Target, a universal stress protein from Halostella: MLYLVGTDSVHTSADICDYLESRLDGDDVVGIAVVESGGGTAERDRREALNVLRVRLSAVATVGTAVRNGTVAEELREAIAERDADELVVCSRRGGPGANLGPGGSVGDLIADPPLPVTVVPRSP

Starting binder, a nanobody, numbered sequentially along its chain: QVQLQESGGGLVQPGGSLRLSCAASGFTVSNYSMGWFRQAPGKEREFVAASRVADDFINYADSVKGRFTISTDNAKNTVYLQMNSLNSGDTAVYYCAASKRLITPGRPLSSIDYWGQGTQVTVSS

Modelled complex:
Amino acid sequence: MLYLVGTDSVHTSADICDYLESRLDGDDVVGIAVVESGGGTAERDRREALNVLRVRLSAVATVGTAVRNGTVAEELREAIAERDADELVVCSRRGGPGANLGPGGSVGDLIADPPLPVTVVPRSP
Amino acid sequence: QVQLQESGGGLVQPGGSLRLSCAASGFTVSNYSMGWFRQAPGKEREFVAASRVADDFINYADSVKGRFTISTDNAKNTVYLQMNSLNSGDTAVYYCAASKRLITPGRPLSSIDYWGQGTQVTVSS
């Protein structure tokens, strides 16, 4: 299967890896991190988040990563379609339902009526 | 009109090197997953290497890891396969492939969108 992983931080990536690490067996993973406003610090943080996926999951999966620029909802929708992903994996924020992948007009629509299975991993304390 | 044209094949001694080229027209290679497959006489076509630049994704068959390198020149819209330390097991027709989905070892050959005509590599003393 091809899992598309949405992440924005090292903490989020670690939680997703804790979930996926025992569930993958030769699957494909593409990690996507979105920068909504330009800045070297934001891009660096996103690359660090993606590197956690690469380091933790490469023993059990084939891992690709991409930093995208734009609106989180739109970039995730495009990344899913461009790759014909089988499943989206994201993490919850502050115990709330639905992934908080940053501000974006279409995120609610993507989660409420998703074009593919979505797994929401609980955030660890 | 989409075309993939391989070149660079030939006769080489064991331990030698060759670089294959795949010039693409009708699409931009950076927007696709690009790969190399090979077919020895009497055998099925098998995965060799693939990449998707947008995802920082590179994958190799176990039999070629450390000896072969896939790379892309976006300005020339061309994908390369550098083959080093060649042995008789590498003798085959090599095919360039392109797909919108990630090219991975387990993906059916029918999922490949475009194929080149092939170039012969022969390793003999």
């Amino acid at each position: 299967m091809l899992y598309l992983v949405g992440t924005d931080s090292v903490h989020t990536s670690a939680d997703i890896c804790d979930y996926l690490e025992s569930r993958l067996d030769g699957d494909d993973v593409v990690g996507i991190a979105v920068v909504e406003s330009g800045g070297g610090t934001a891009e660096r943080d996103r690359r660090e988040a993606l590197n956690v996926l690469r380091v933790r999951l490469s023993a059990v999966a084939t891992v690709g990563t991409a930093v995208r620029n734009g609106t989180v909802a739109e970039e995730l929708r495009e990344a899913i379609a461009e790759r014909d992903a089988d499943e989206l994996v994201v993490c919850s924020r502050r115990g709330g339902p639905g992934a908080n992948l940053g501000p974006g007009g279409s995120v609610g629509d993507l989660i409420a009526d998703p074009p593919l299975p979505v797994t929401v991993v609980p955030r660890s304390p | 009109q989409v075309q993939l044209q391989e070149s660079g094949g030939g006769l080489v001694q064991p331990g030698g090197s060759l670089r294959l080229s795949c010039a693409a027209s009708g699409f931009t290679v950076s927007n696709y997953s690009m790969g190399w497959f090979r077919q020895a006489p009497g055998k099925e076509r098998e995965f060799v290497a693939a990449s998707r630049v947008a995802d920082d994704f590179i994958n190799y068959a176990d039999s070629v890891k450390g000896r072969f390198t896939i790379s892309t020149d976006n300005a020339k819209n061309t994908v390369y396969l550098q083959m080093n330390s060649l042995n008789s097991g590498d003798t085959a027709v090599y095919y360039c492939a392109a797909s919108k989905r990630l090219i991975t070892p387990g993906r059916p050959l029918s999922s490949i969108d475009y194929w080149g005509q092939g170039t012969q590599v022969t390793v003999s003393s």

The site on the target spans strand residues Leu2, Asp28 to Val30 and Thr62 to Ala66, helical residues Arg54 and Ala81 to Arg83, and loop residues Asp84 and Asp86. The nanobody meets it through CDR2 and CDR3. All structures and outcomes here come from computation, and no affinity has been measured. Each mutant is built on the best design so far and compared with it, and every substitution is in the binder.

The first mutant combines Asp55 to Ser, Asp56 to Glu and Arg101 to Lys. In CDR2, Asp55 lies against target Val30, shares a backbone hydrogen bond with Thr65 and forms a salt bridge with Arg83, while Asp56 pairs with target Arg54. Arg101, in CDR3, rests on target Asp84 and pairs with Asp86. The predicted effect is strongly negative, and no reliable bound structure emerges. Only the serine removes a charge, but the other substitutions alter the reach of salt bridges, so any of them could contribute.

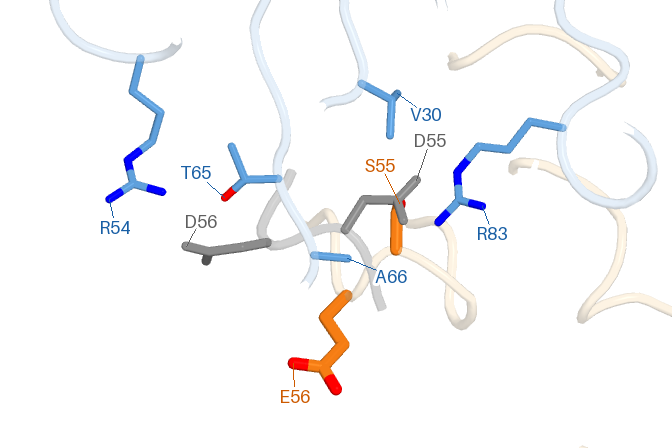
Asp55 to Ser and Asp56 to Glu near target Val30, Arg54, Thr65 and Arg83, with old side chains in gray, new ones in orange and target residues in blue. Each close-up shows one of several predicted models, with close polar atoms joined by dashes; the text counts only contacts that most of the models share.

Asp55 to Tyr, on its own, puts an aromatic ring in place of the carboxylate facing target Arg83. This mutant ranks far lower and cannot be placed on the target with confidence. Lost charge pairing and added bulk are both plausible causes.

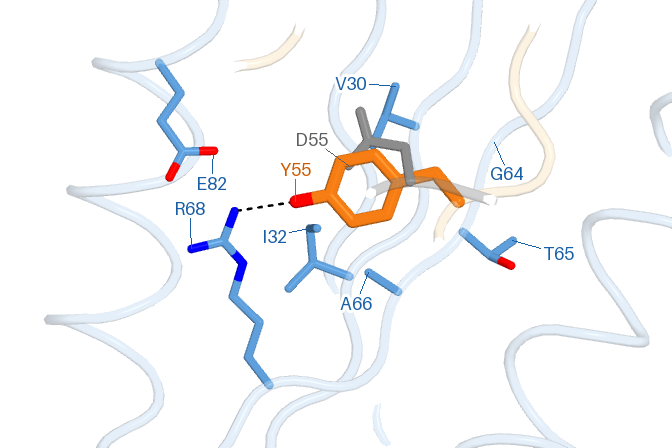
Asp55 to Tyr, with target Val30, Thr65, Arg68 and Glu82.

Phe57 to Thr changes the CDR2 residue that lies against target Thr62. A large loss is predicted, with the binding mode left uncertain. A small polar side chain probably cannot cover the strand surface as the phenyl ring does.

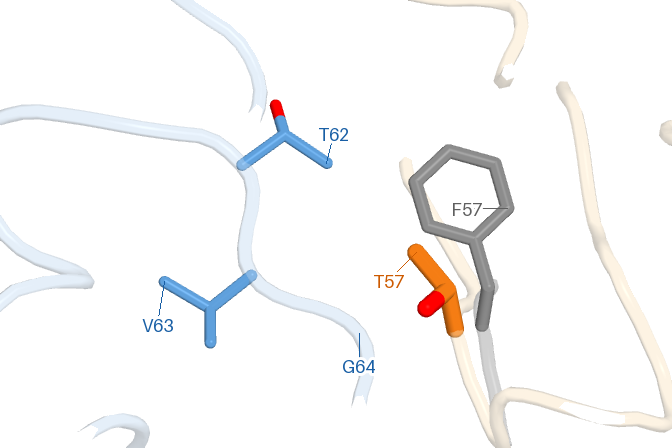
Phe57 to Thr, with target Thr62, Val63 and Gly64.

Asp55 to Met offers a flexible, nonpolar side chain where the aspartate touches target Val30 and Arg83. It is predicted to weaken binding greatly, and yields no dependable complex. Methionine could in principle suit the valine, but that apparently does not make up for the salt bridge.

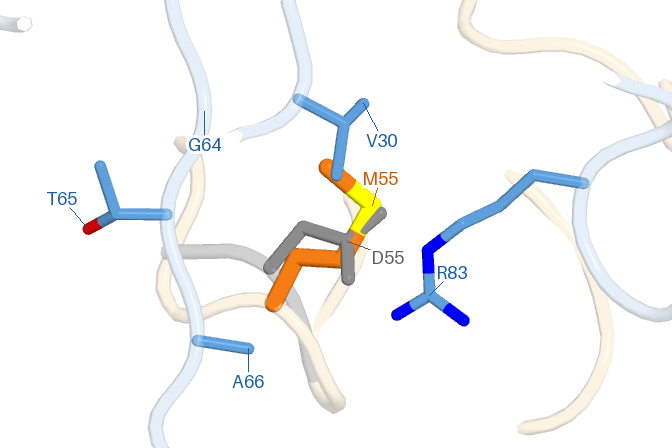
Asp55 to Met, with target Val30, Gly64, Thr65 and Arg83.

Asp55 to Asn is paired with Arg101 to Ala, neutralizing the partners of target Arg83 and Asp86. The mutant ranks much lower, without a trustworthy pose. Asparagine keeps nearly the shape of aspartate, which suggests that charge matters, although the shortening of residue 101 could also account for the result.

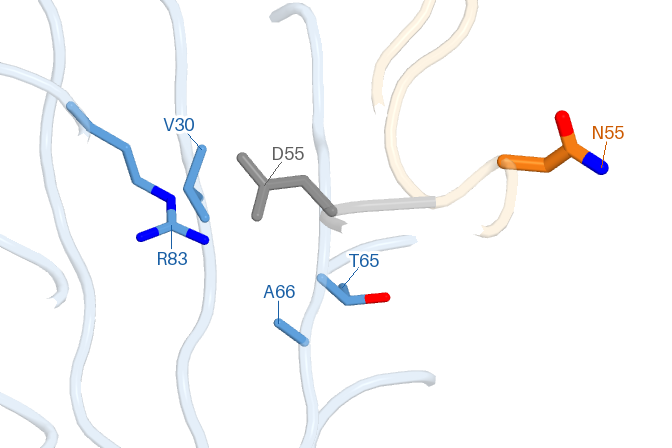
Asp55 to Asn, with target Val30, Thr65, Ala66 and Arg83.

Arg52 to Gly removes a CDR2 side chain that sits against target Arg83, close to its like charge. The substitution is predicted to be very harmful, and the binder has no well-defined placement. Any relief of repulsion seems to be outweighed, perhaps by lost packing or by a looser CDR2 loop.

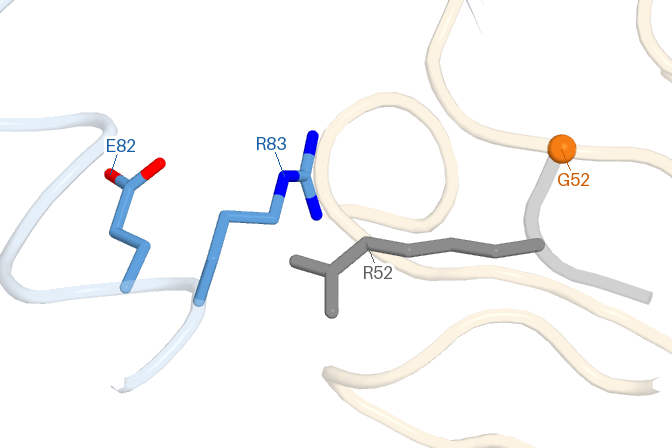
Arg52 to Gly, with target Glu82 and Arg83.

Asp55 to Tyr, Asp56 to Trp and Leu102 to Phe together put aromatic rings at the acidic partners of target Arg83 and Arg54 and at the CDR3 leucine touching Val30. The predicted loss is large, and no credible pose is found. Tyr55 alone already has this effect, so little can be learned about the other substitutions.

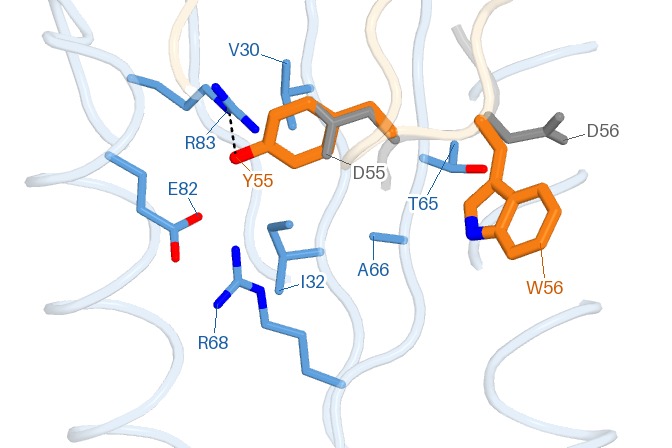
Asp55 to Tyr and Asp56 to Trp, with target Val30, Thr65, Arg68 and Arg83.

Asp55 to Gly deletes the side chain beside target Val30 and Arg83, while keeping the backbone atoms that bond to Thr65. It ranks far lower, again with an unresolved binding mode. Glycine cannot crowd the site, so the missing carboxylate is the simplest explanation shared by all the variants at this position.

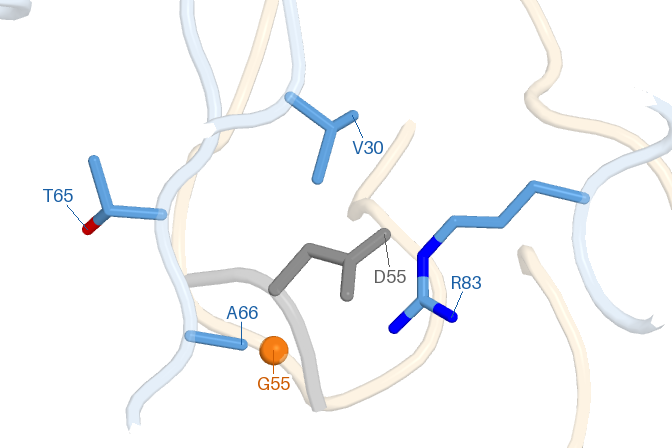
Asp55 to Gly, with target Val30, Thr65, Ala66 and Arg83.

Asp55 to Tyr is next combined with Arg101 to His and Arg107 to Lys. The original residues form salt bridges with target Arg83, Asp86 and Asp28, respectively. The predicted effect is heavily negative, and the modelled complex is unreliable. The CDR3 substitutions do not rescue Tyr55, and their own effects remain hidden.

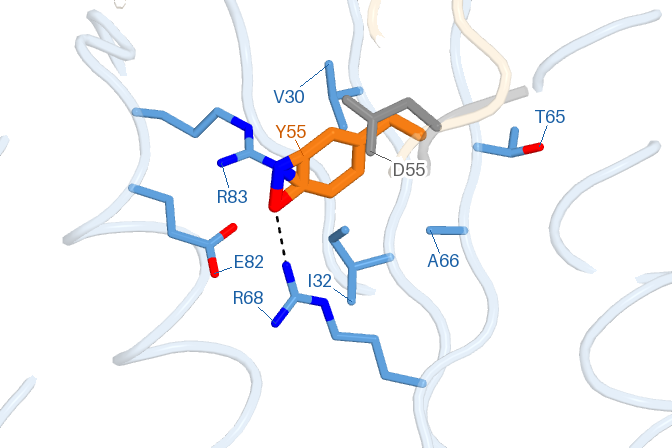
Asp55 to Tyr, with target Val30, Ile32, Thr65 and Arg83.

Ser33 to Gly alters a CDR1 residue that has no persistent contact with the target. This is predicted to be helpful, and the mutant becomes the best design so far. The glycine makes no lasting contact either, so contacts do not explain the gain. It may let the neighbouring loops settle more favorably.

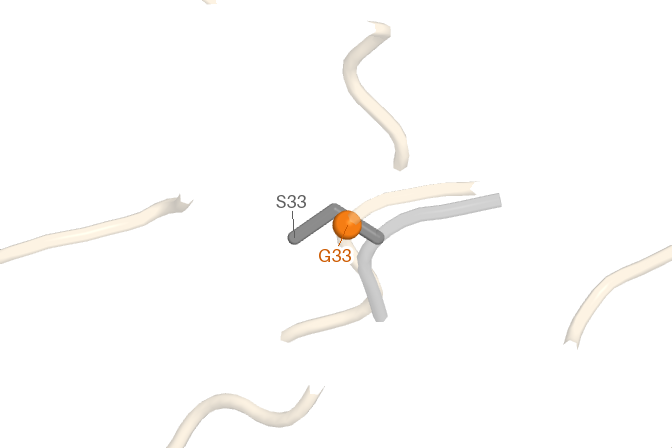
Ser33 to Gly, with no target residue near enough to be drawn.

With Gly33 carried forward, Asp56 to Tyr, Phe57 to Gly and Leu102 to Tyr replace the residues that meet target Arg54, Thr62 and Val30, respectively. The mutant ranks much lower and has no convincing bound structure. Removal of the Phe57 ring may be enough, given the result with threonine, but the lost salt bridge and the larger residue 102 could also contribute.

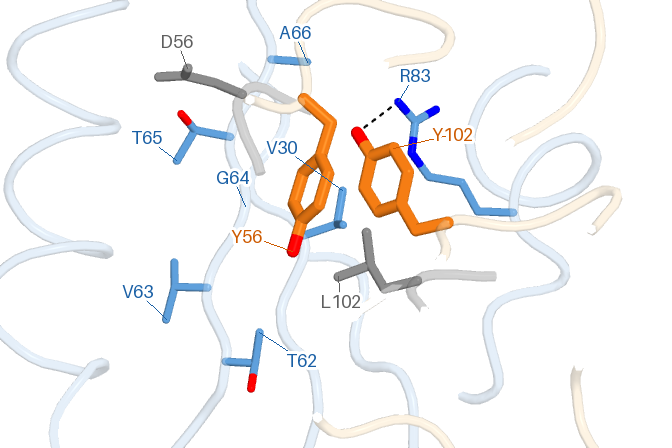
Leu102 to Tyr and Asp56 to Tyr, with target Val30, Thr62, Thr65 and Arg83.

Arg101 to Asn and Leu102 to Ile change adjacent CDR3 residues. Here the arginine hydrogen-bonds to the backbone of target Asp84 and pairs with Asp86, and the leucine touches Val30. A gain is predicted, making this the best design so far.

The binder shifts on the target. Asn101 hydrogen-bonds to the backbone of target Ala81 and Glu82, and Ile102 moves against Arg83. Binder Phe57 gains contact with target Asp28 and Gly64, and binder Asn59 bonds to Asp28, which loses its salt bridge with binder Arg107. The benefit may come from this rearrangement as a whole and cannot be assigned to either substitution.

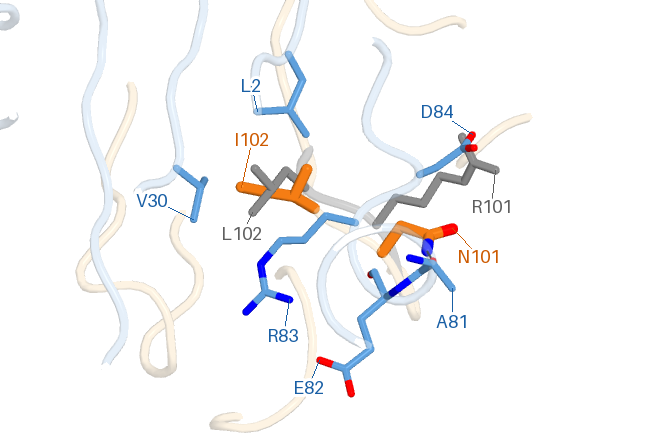
Arg101 to Asn and Leu102 to Ile, with target Val30, Ala81, Glu82, Arg83 and Asp84.

Asn101 to Arg and Ile102 to Leu reverse those substitutions, which engage target Ala81 to Asp84, and Thr104 to His changes a CDR3 residue lying against target Asp28. The mutant ranks higher and is the new best design so far.

The pose shifts again. Arg101 regains target Asp86, touches Leu2 and bonds to the backbone of Arg83 and Asp84, while Leu102 covers target Val30 and Thr62. His104 hydrogen-bonds to target Asp28 and Thr62, and binder Lys100 gains a salt bridge with Asp84. Only His104 distinguishes this design from the lower-ranked Ser33 to Gly mutant, so the advance over that design belongs to the histidine. Its ring, which can both donate and accept hydrogen bonds, probably suits the job of linking the two target strands.

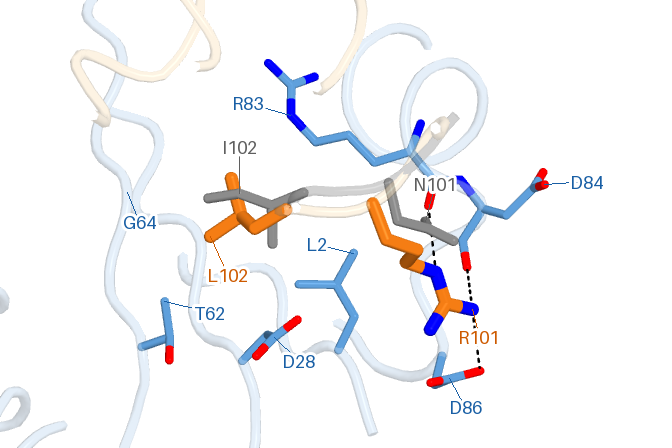
Asn101 to Arg and Ile102 to Leu, with target Leu2, Thr62, Arg83, Asp84 and Asp86.

Ala54 to Leu enlarges a CDR2 residue that only grazes target Thr65, Ala66 and Arg83, and His104 to Arg replaces the link between target Asp28 and Thr62. Together they are predicted to weaken binding greatly. Leu54 still makes little contact. Arg104 reaches target Leu2 and pairs with Asp28 and Asp86, but leaves Thr62. In the shifted pose, binder Asp55 loses target Val30 and Gly64, and Lys100 loses Asp84. The new salt bridges apparently do not offset this disruption, though either substitution could be its cause.

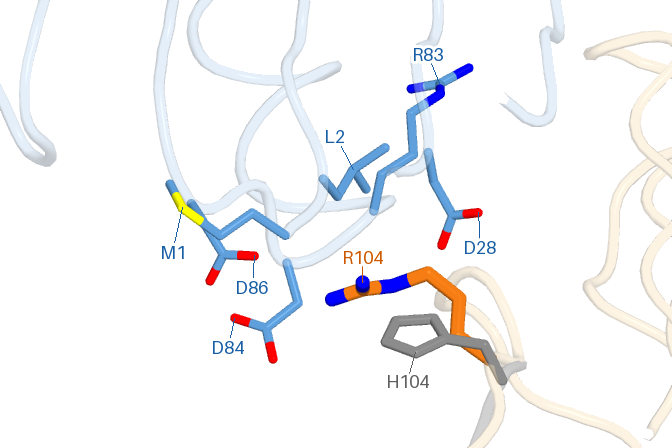
His104 to Arg, with target Leu2, Asp28, Asp84 and Asp86.

Gly33 to Ala, Phe57 to Tyr and His104 to Pro are made together. The glycine has no stable target contact, the phenylalanine rests on target Thr62, and the histidine bonds to Asp28 and Thr62. The predicted effect is negative. Ala33 stays clear of the target, and Tyr57 and Pro104 both touch Thr62, but the histidine's hydrogen bonds and the salt bridge from binder Lys100 are gone. Those losses are a likely cause, although a methyl group at position 33 may also undo the benefit of glycine.

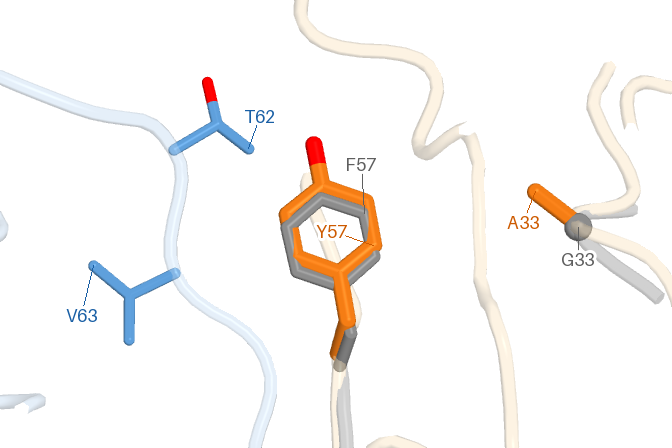
Phe57 to Tyr and Gly33 to Ala, with target Thr62 and Val63.

Arg107 to Lys keeps the charge of a CDR3 residue that now only brushes target Asp28. The mutant ranks far lower. Lys107 forms salt bridges with target Asp84 and Asp86, while binder Lys100 loses Asp84 and Arg101 loses Leu2. The new lysine seems to compete for acidic residues that already have partners, unsettling CDR3.

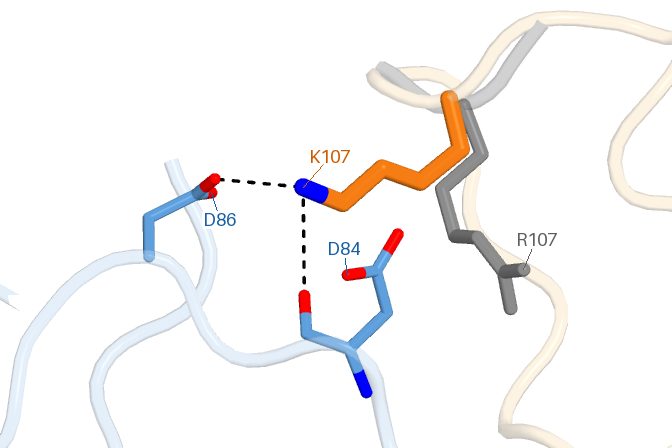
Arg107 to Lys, with target Asp84 and Asp86.

Leu102 to Ile, now alone, changes the side chain covering target Val30 and Thr62. The predicted loss is large. Ile102 makes only glancing contact with the strands, binder Lys100 loses target Asp84, and Arg101 loses its bond to the Arg83 backbone. Branching next to the backbone probably fits this arrangement poorly. Isoleucine was part of a predicted gain alongside Asn101 and Thr104, so its effect appears to depend on its neighbours and the pose.

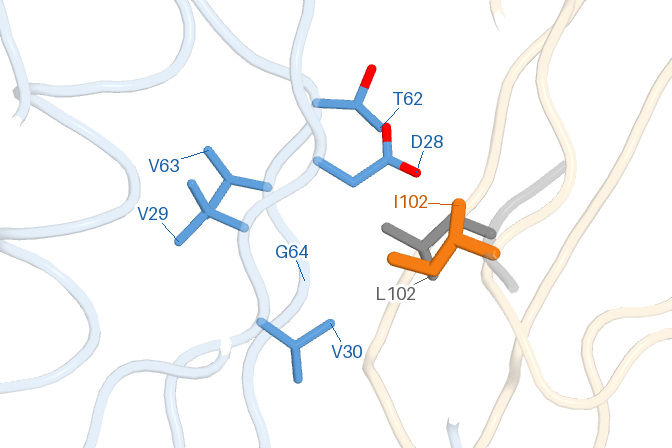
Leu102 to Ile, with target Asp28, Val30, Thr62 and Gly64.

The best design overall carries Ser33 to Gly and Thr104 to His. It ranks far higher than the starting nanobody, and its interface is predicted with confidence.

Final sequence: QVQLQESGGGLVQPGGSLRLSCAASGFTVSNYGMGWFRQAPGKEREFVAASRVADDFINYADSVKGRFTISTDNAKNTVYLQMNSLNSGDTAVYYCAASKRLIHPGRPLSSIDYWGQGTQVTVSS

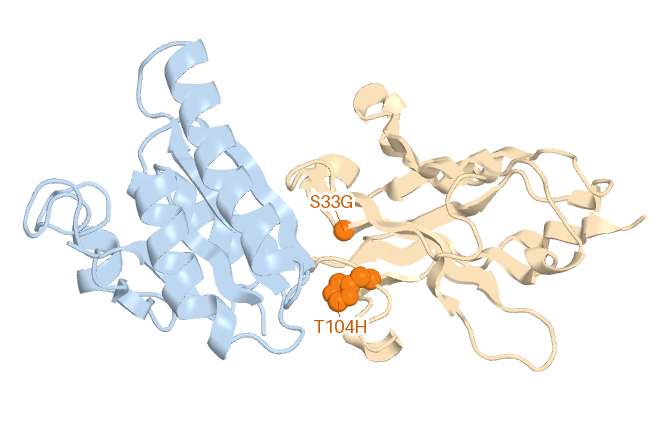
The final complex, with the target in pale blue, the binder in pale orange and side chains that differ from the start as orange spheres.

For this target, the predictions favor an acidic CDR2 facing the target's arginines and a basic CDR3 facing its aspartates. Binder Asp55 pairs with target Arg83 while its backbone bonds to Thr65, and Asp56 pairs with Arg54, although Asp56 is never changed alone. Binder Lys100 and Arg101 meet target Asp84 and Asp86, with Asn101 a workable alternative in a shifted pose with Ile102. The strand surface around target Val30 and Thr62 is best covered by an aromatic ring at binder position 57 and leucine at 102, with histidine at 104 bonding to Asp28 and Thr62. Glycine is preferred at binder position 33, away from the contacts.

The predictions argue against neutralizing Asp55, shrinking Phe57 or stripping away Arg52, despite its like-charged neighbour on the target. In the final arrangement they also disfavor isoleucine at 102 and lysine at 107, so even conservative substitutions need care, and extra salt bridges do not appear to help when they displace existing contacts.